The target is a peptidyl-prolyl cis-trans isomerase, an enzyme that speeds rotation about the peptide bond preceding proline. Its sequence is: MTELIIEDINLGTGDEAKAGQEVTVHYTGWLLDGGQKFDSSKDRNQSFSFPLGAGHVIKGWDQGVQGMKVGGVRKLTIPANLGYGARGAGGVIPPNATLVFEVELLAVN

The site combines aromatic side chains from the target's strands and helices with neighboring loops, one of them rich in glycine. The binder is a nanobody of 115 residues, numbered sequentially rather than by an antibody scheme, and it starts as: QLQLVESGGGLVQAGGSMRLSCAASRNIGNFVVGWHRQAPGKQRELVAKIIGGSTNYADSVKGRFTISRDNTKNTVYLQMNSLKVEDTAVYYCAAIETGRRDDYWGQGTQVTVSS

The predicted pose of the binder on its target:
Amino acid sequence: MTELIIEDINLGTGDEAKAGQEVTVHYTGWLLDGGQKFDSSKDRNQSFSFPLGAGHVIKGWDQGVQGMKVGGVRKLTIPANLGYGARGAGGVIPPNATLVFEVELLAVN
Amino acid sequence: QLQLVESGGGLVQAGGSMRLSCAASRNIGNFVVGWHRQAPGKQRELVAKIIGGSTNYADSVKGRFTISRDNTKNTVYLQMNSLKVEDTAVYYCAAIETGRRDDYWGQGTQVTVSS
């Protein structure tokens, strides 16, 4: 697959995330193939912030977080071309992996 | 932006122990850090990984290798016990911060286990 799949688990009621804003999220990530969890910010009790739409994160996040509202949770199914591609990442993300993230939007600034 | 330098490799007899160090140029507490190895003619394989306080190991090294982290020294360790000839490889550390696009790899350190 080559397209991002976005599924709203819970719609938020707060501010909407737009490109150019700093967003703060919690996330949990799995490999689609085999279902292995590879990371969760909740396990560290530490949220993650980034400038949305700026290319600082994988394309699937820059695309998939836009339009979320604070308090919302999205499931993002990210094909490799919008994730870590043929190279993977740090040997933790294998080559050509499709990723599944649950992303909770905590704040927009 | 992040440099990783492995050290501690060398020659060891089978049954012996060795500790590898991966020194980071800055704090890596938020990174998933892994040790990988590549034996001659084989694909590079993940040996162990650590994120926060959680660890995970390849089946081939469970019970023999231990990954640990000292954030005050920006260093991740791989303690290797009960070494076998098949553990001979170049060992690399690698780090990623999930969501970020870049990963970081060290240059590797050779481990040779003699019978």
């Amino acid at each position: 697959m080559t397209e991002l799949i976005i599924e709203d688990i819970n719609l938020g009621t707060g501010d909407e995330a737009k490109a150019g804003q700093e967003v703060t999220v919690h996330y949990t990530g799995w490999l689609l193939d085999g279902g292995q969890k590879f990371d969760s910010s909740k396990d560290r009790n530490q949220s993650f912030s980034f400038p949305l739409g700026a290319g600082h994160v994988i394309k699937g996040w820059d695309q998939g977080v836009q339009g979320m509202k604070v308090g919302g949770v999205r499931k993002l199914t990210i094909p490799a071309n919008l994730g870590y591609g043929a190279r993977g990442a740090g040997g933790v993300i294998p080559p050509n992996a499709t990723l599944v993230f649950e992303v909770e939007l905590l704040a927009v600034n | 932006q992040l440099q990783l330098v492995e050290s501690g490799g060398g020659l060891v007899q089978a049954g012996g122990s060795m500790r590898l160090s991966c020194a980071a140029s800055r704090n890596i507490g938020n990174f998933v850090v892994g040790w990988h190895r590549q034996a001659p003619g084989k694909q590079r394989e993940l040996v162990a990984k650590i994120i926060g306080g959680s660890t995970n190991y390849a089946d081939s090294v469970k019970g023999r290798f231990t990954i640990s982290r000292d954030n005050t020294k920006n260093t991740v360790y791989l303690q290797m016990n009960s070494l076998k000839v098949e553990d001979t490889a170049v060992y690399y550390c690698a780090a990623i911060e999930t969501g970020r696009r870049d990963d970081y790899w060290g240059q590797g350190t050779q481990v040779t286990v003699s019978s």

All structures and outcomes here are computed by prediction, and none is measured. Each variant is compared with the parent, the best design up to that point.

In the starting complex, the binder's CDR3 loop supplies most of the contacts. Its residues 97 to 101 lie among target residues that include Y27, F48, V57, I58, Y84 and F101. Binder I96 and D103, with framework residues H36 and W105, meet the target's glycine-rich loop around G90, while binder V32 in CDR1 and I51 in CDR2 touch target D39.

Variant E97M has lower predicted affinity than the parent. The binder's glutamate rests against target F48, and methionine is in general a good partner for an aromatic ring. Here, however, the binder can no longer be placed reliably on the target, so no contacts can be assigned to the new side chain.

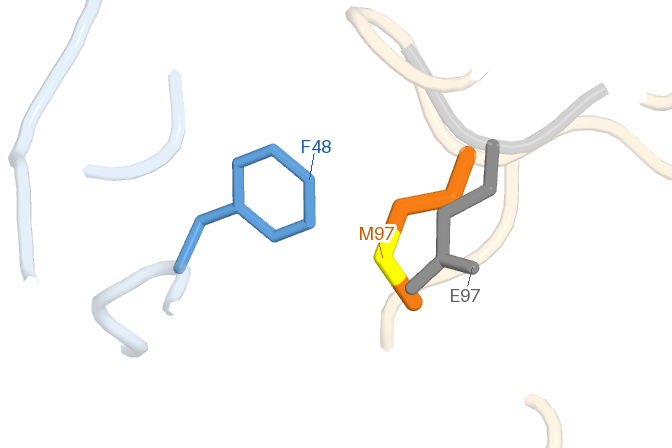
Binder change E97M beside target F48, with the old side chain in gray, the new one in orange and the target in blue. Each close-up shows one of several predicted models, with close polar atoms joined by dashes; the description keeps to bonds found in a majority of the models.

When the change is E97R, predicted binding worsens. Arginine reverses the charge next to target F48 and lengthens the side chain. The modelled complex is too uncertain to show whether either difference is responsible.

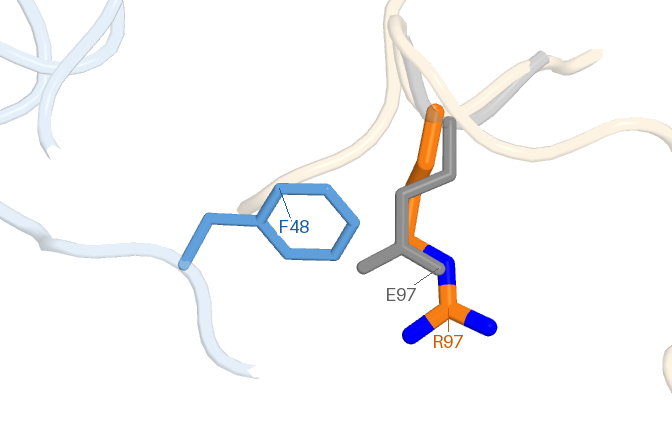
Binder change E97R, shown with target F48.

R100Y in the binder is expected to lower affinity for the target. The parent's arginine lies against target F48 and hydrogen-bonds to the backbone of target S49, while its own backbone bonds to target Y84. Tyrosine yields no dependable structure. An aromatic ring may be a poor substitute for a long, flexible hydrogen-bond donor.

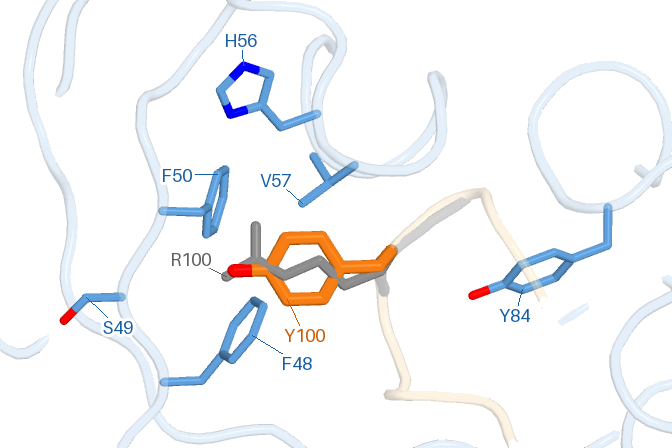
Binder change R100Y among target F48, S49, F50, H56, V57 and Y84.

Following R100H, the complex is predicted to be less stable. Histidine can donate a hydrogen bond, but it is shorter than arginine and mostly uncharged. It may fail to reach target S49, although the binder's placement is too doubtful to confirm this.

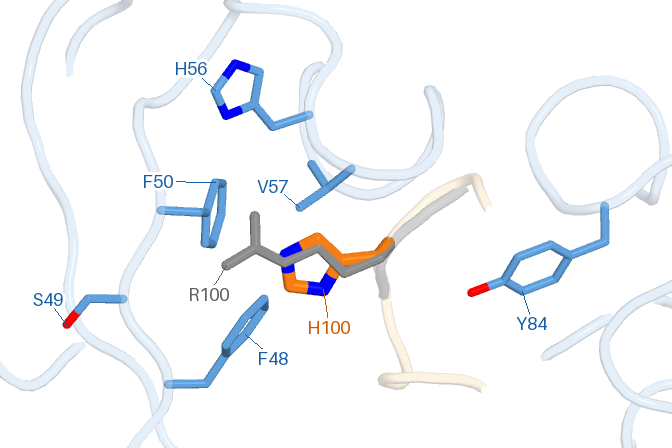
Binder change R100H, with target F48, S49, H56 and Y84 nearby.

Variant E97L shows a decrease in computed affinity. Leucine puts a branched hydrocarbon where glutamate meets target F48, and no trustworthy arrangement emerges. Since methionine, arginine and leucine all fare worse, the acidic group may contribute something that the contact with the ring does not reveal.

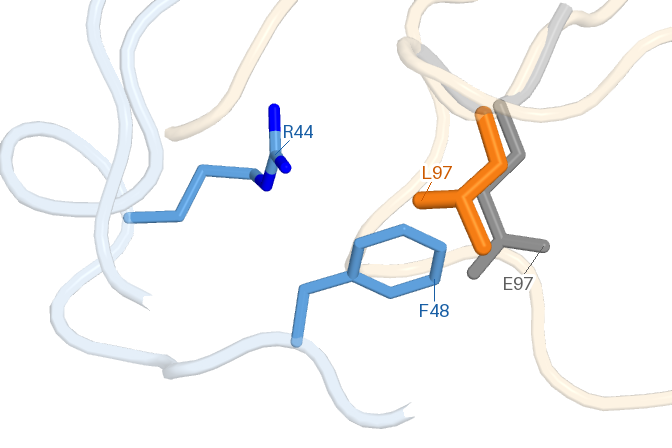
Binder change E97L near target R44 and F48.

With R101I, predicted binding holds at about the parent's level. The binder's arginine touches target V57 and I58 and hydrogen-bonds to the backbone of G55. Isoleucine instead meets target H56 and V57 and bonds through its backbone to target R87, while binder I96 gains contact with target Y84. Gains and losses appear to balance, and the change is not carried forward.

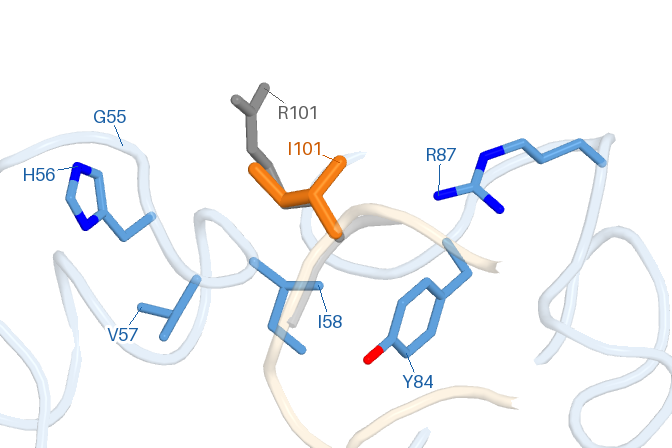
Binder change R101I among target G55, H56, V57, I58, Y84 and R87.

R101W is expected to reduce affinity for the target. Tryptophan keeps the contact with target I58 and, like isoleucine, makes a backbone hydrogen bond to target R87, but it gives up target G55 and V57. The bulky indole may be unable to settle against V57 as arginine and isoleucine do.

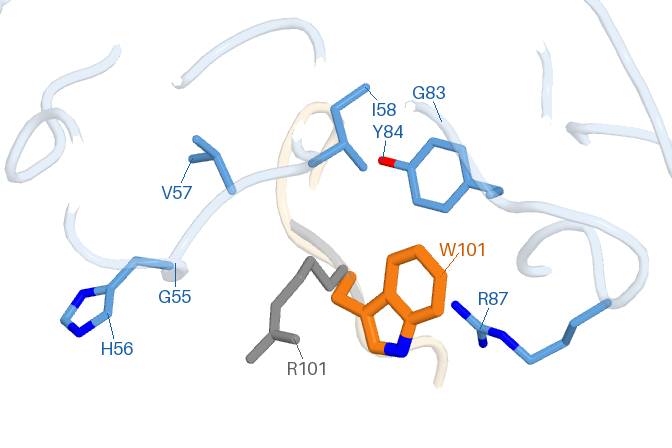
Binder change R101W, shown with target G55 to I58, G83, Y84 and R87.

After R100L, the modelled complex is less stable. Leucine offers hydrocarbon for target F48 but has no polar tip with which to bond to target S49. That explanation rests on chemistry alone, because the variant's position on the target is unresolved.

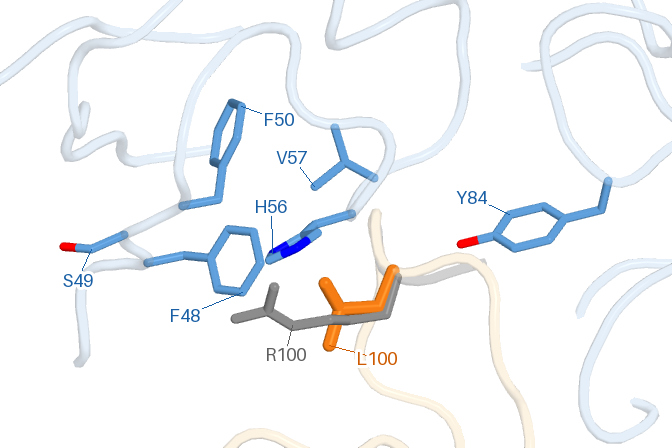
Binder change R100L beside target F48, S49, F50, H56, V57 and Y84.

For variant D103T, predicted affinity falls below that of the parent. The binder's aspartate, near the end of CDR3, sits against target A89 and G90 and hydrogen-bonds to the G90 backbone. Threonine is neutral and branches close to the main chain, which may suit this close approach poorly, but there is no reliable structure to check.

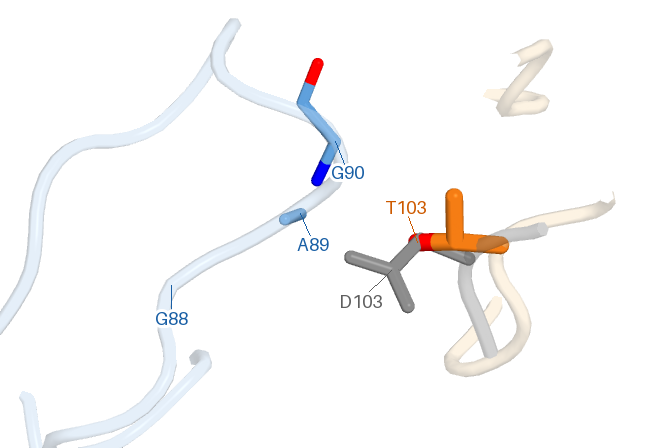
Binder change D103T next to target G88, A89 and G90.

In the case of R101P, predicted binding improves. Proline retains the contact with target V57 while losing target I58 and the hydrogen bond to G55, so the contacts do not explain the gain. Its ring restricts the backbone and may hold CDR3 in a shape that fits the site. This variant becomes the parent.

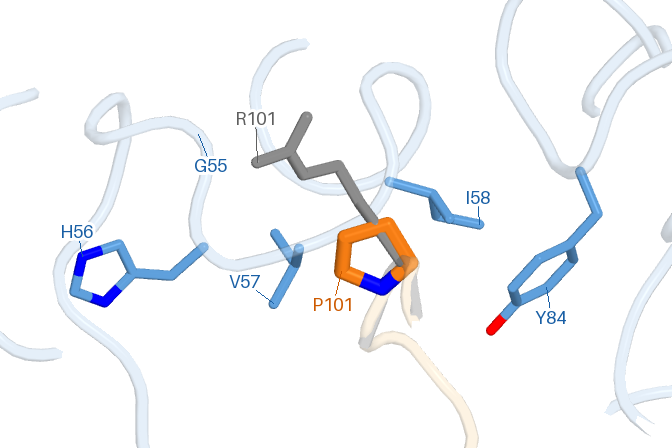
Binder change R101P among target G55, H56, V57, I58 and Y84.

R100L, now made in the parent carrying P101, is expected to lower affinity. This time the contacts can be read: leucine still touches target F48 and keeps the backbone bond to target Y84, but the hydrogen bond to target S49 is gone. A new contact between binder I51 and target F38 apparently fails to compensate.

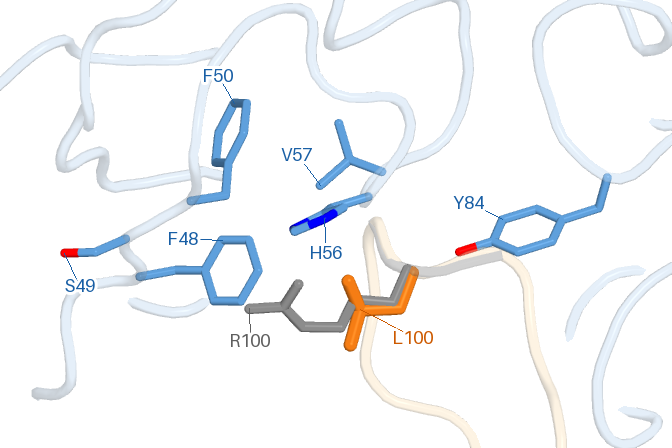
Binder change R100L, with target F48 to F50, H56, V57 and Y84 drawn.

Following I51V, the complex is predicted to be more stable. This CDR2 residue of the binder lies against target D39 both before and after the change, so the contacts leave the cause open. Valine keeps the branched shape with one carbon fewer and may sit more easily beside the charged aspartate. V51 joins P101 in the parent.

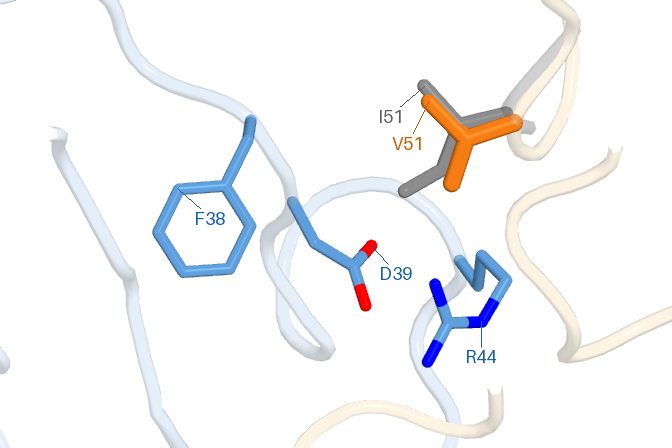
Binder change I51V near target F38, D39 and R44.

Variant R100W has reduced predicted affinity relative to this parent. Tryptophan preserves the contact with target F48 and the backbone bond to target Y84, and it also reaches target H56. It makes no hydrogen bond to target S49, however, which suggests that added surface contact cannot replace that polar link.

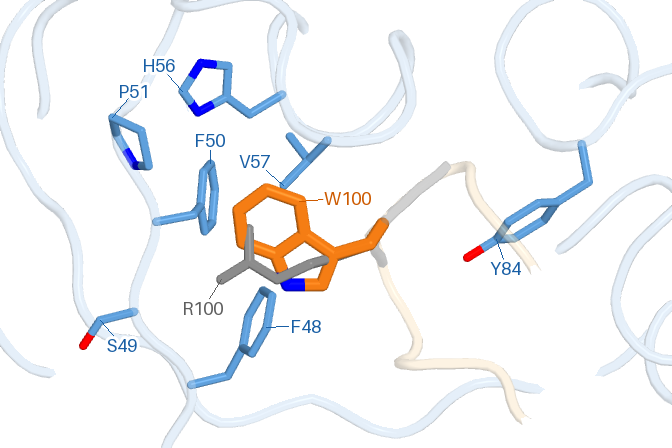
Binder change R100W among target F48 to P51, H56, V57 and Y84.

When R100H is made in the parent carrying V51 and P101, predicted binding worsens sharply. Histidine keeps the interactions with target F48 and Y84 but loses the bond to S49. In addition, binder V51 parts from target D39 and binder E97 from target F48. This wider loosening may explain why the penalty is so large.

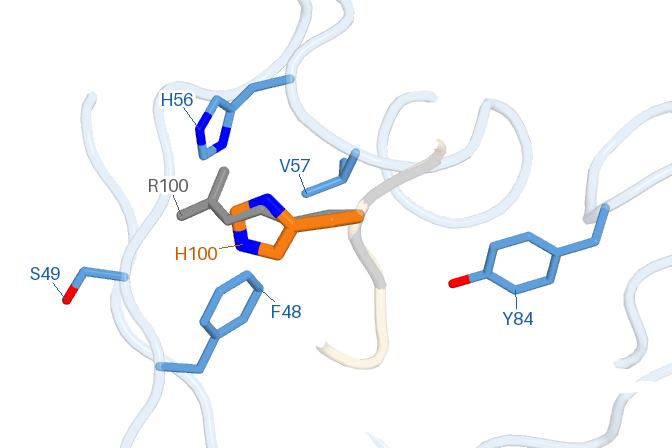
Binder change R100H beside target F48, S49, H56, V57 and Y84.

G99S in the binder is expected to lower affinity greatly. The glycine uses its backbone to hydrogen-bond with target Y84 and the main chain of target I58. Serine keeps the I58 bond and touches target F48 and W61, but the Y84 bond passes to binder T98, which loses contact with target Y27 and F101. Binder E97 also leaves target F48, although binder I96 gains target V92. Even a small side chain here seems to unseat its neighbors.

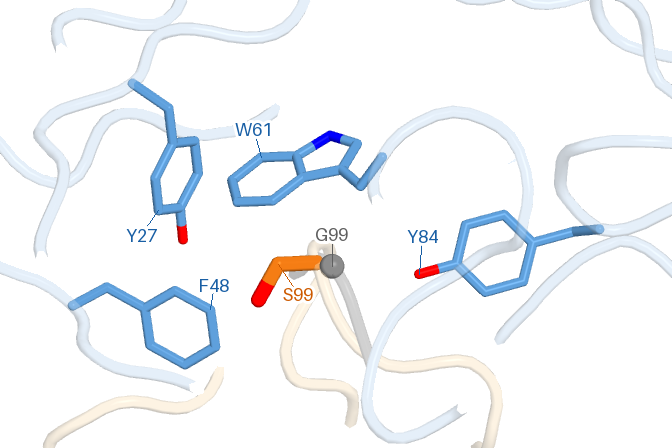
Binder change G99S among target Y27, F48, W61 and Y84.

Following I96F, the modelled complex is far more stable. The binder's isoleucine touches only target A89, whereas phenylalanine also reaches target Y84, V92 and I93. Binder framework residue L46 gains contact with target V92 as well. The larger, flat ring probably fills a hydrophobic recess that isoleucine leaves partly empty. F96 is carried forward with V51 and P101.

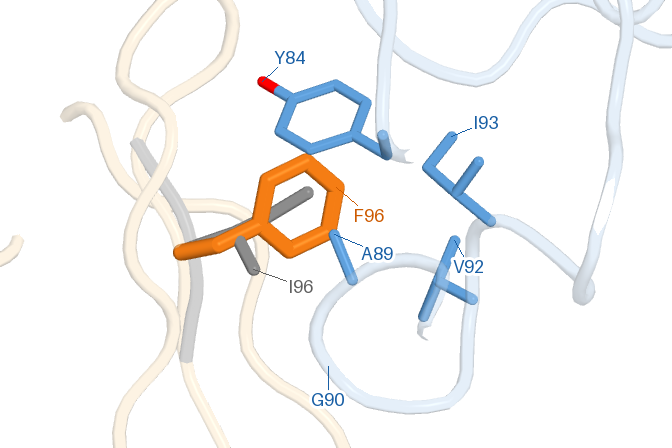
Binder change I96F, shown with target Y84, A89, G90, V92 and I93.

Variant P101G shows a large drop in predicted affinity. In the current parent, the proline rests on target V57 and its backbone hydrogen-bonds to target R87. Glycine loses these interactions and only grazes target Y84. It also frees the backbone, so lost packing and added flexibility may both contribute.

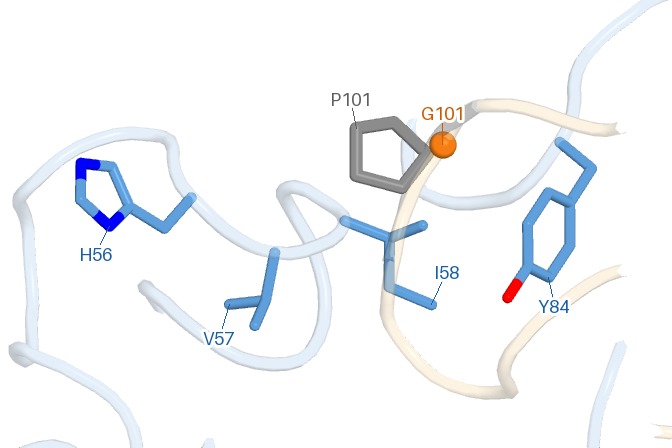
Binder change P101G near target H56, V57, I58 and Y84.

With G99P, predicted binding weakens. Proline maintains the backbone bonds to target I58 and Y84 and adds contacts with target F48, V57 and W61, while binder T98 gains a backbone bond to target Y27. Yet binder E97 loses target F48, and binder R100 loses its bond to target S49. As with serine, filling this space appears to cost the neighbors more than it returns, and glycine stays.

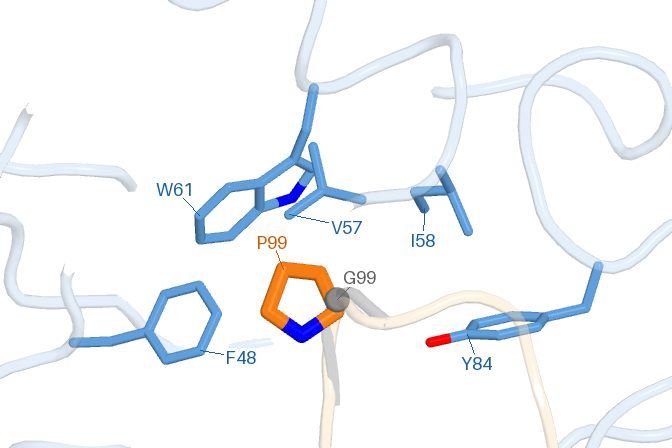
Binder change G99P among target F48, V57, I58, W61 and Y84.

The best design overall is I51V/I96F/R101P, which has a confidently modelled interface and is predicted to bind far better than the starting nanobody. Its sequence is: QLQLVESGGGLVQAGGSMRLSCAASRNIGNFVVGWHRQAPGKQRELVAKIVGGSTNYADSVKGRFTISRDNTKNTVYLQMNSLKVEDTAVYYCAAFETGRPDDYWGQGTQVTVSS

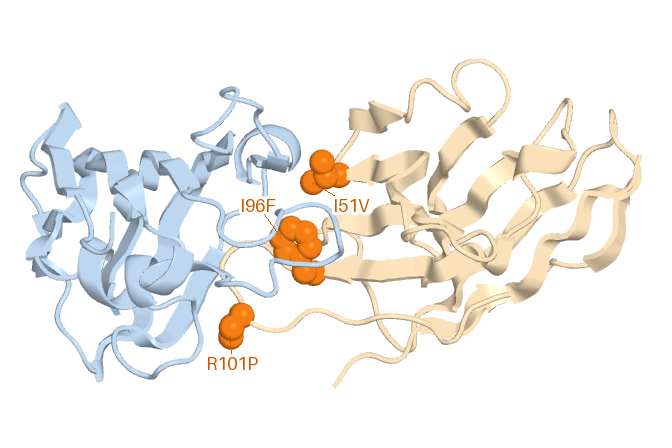
The whole final complex, with the target in pale blue, the binder in pale orange and the side chains changed by I51V/I96F/R101P as orange spheres.

Against this target, the predictions favor an interface carried mainly by the binder's CDR3. The largest gain comes from phenylalanine at binder position 96, spanning target Y84, A89, V92 and I93. Position 101 does best with proline against target V57; arginine and isoleucine serve about equally, while tryptophan and glycine are best avoided. In CDR2, valine is preferred to isoleucine at position 51, beside target D39.

The predictions also favor keeping binder G99, whose backbone bonds to target I58 and Y84, and binder R100, whose bond to target S49 is seen with none of its replacements. Acidic side chains are preferred to the alternatives tried at binder positions 97 and 103, and in the best design D103 forms a salt bridge with target R87. Binder T98 sits among the target's aromatic rings and hydrogen-bonds to target D39, and binder H36 and W105 meet target G90 and G91, but these positions are untested. The changes to avoid are a side chain at 99, leucine or an aromatic ring at 100, and a hydrophobic or positive residue at 97. Added contact appears to help where the target has room for it and the rest of the loop keeps its interactions.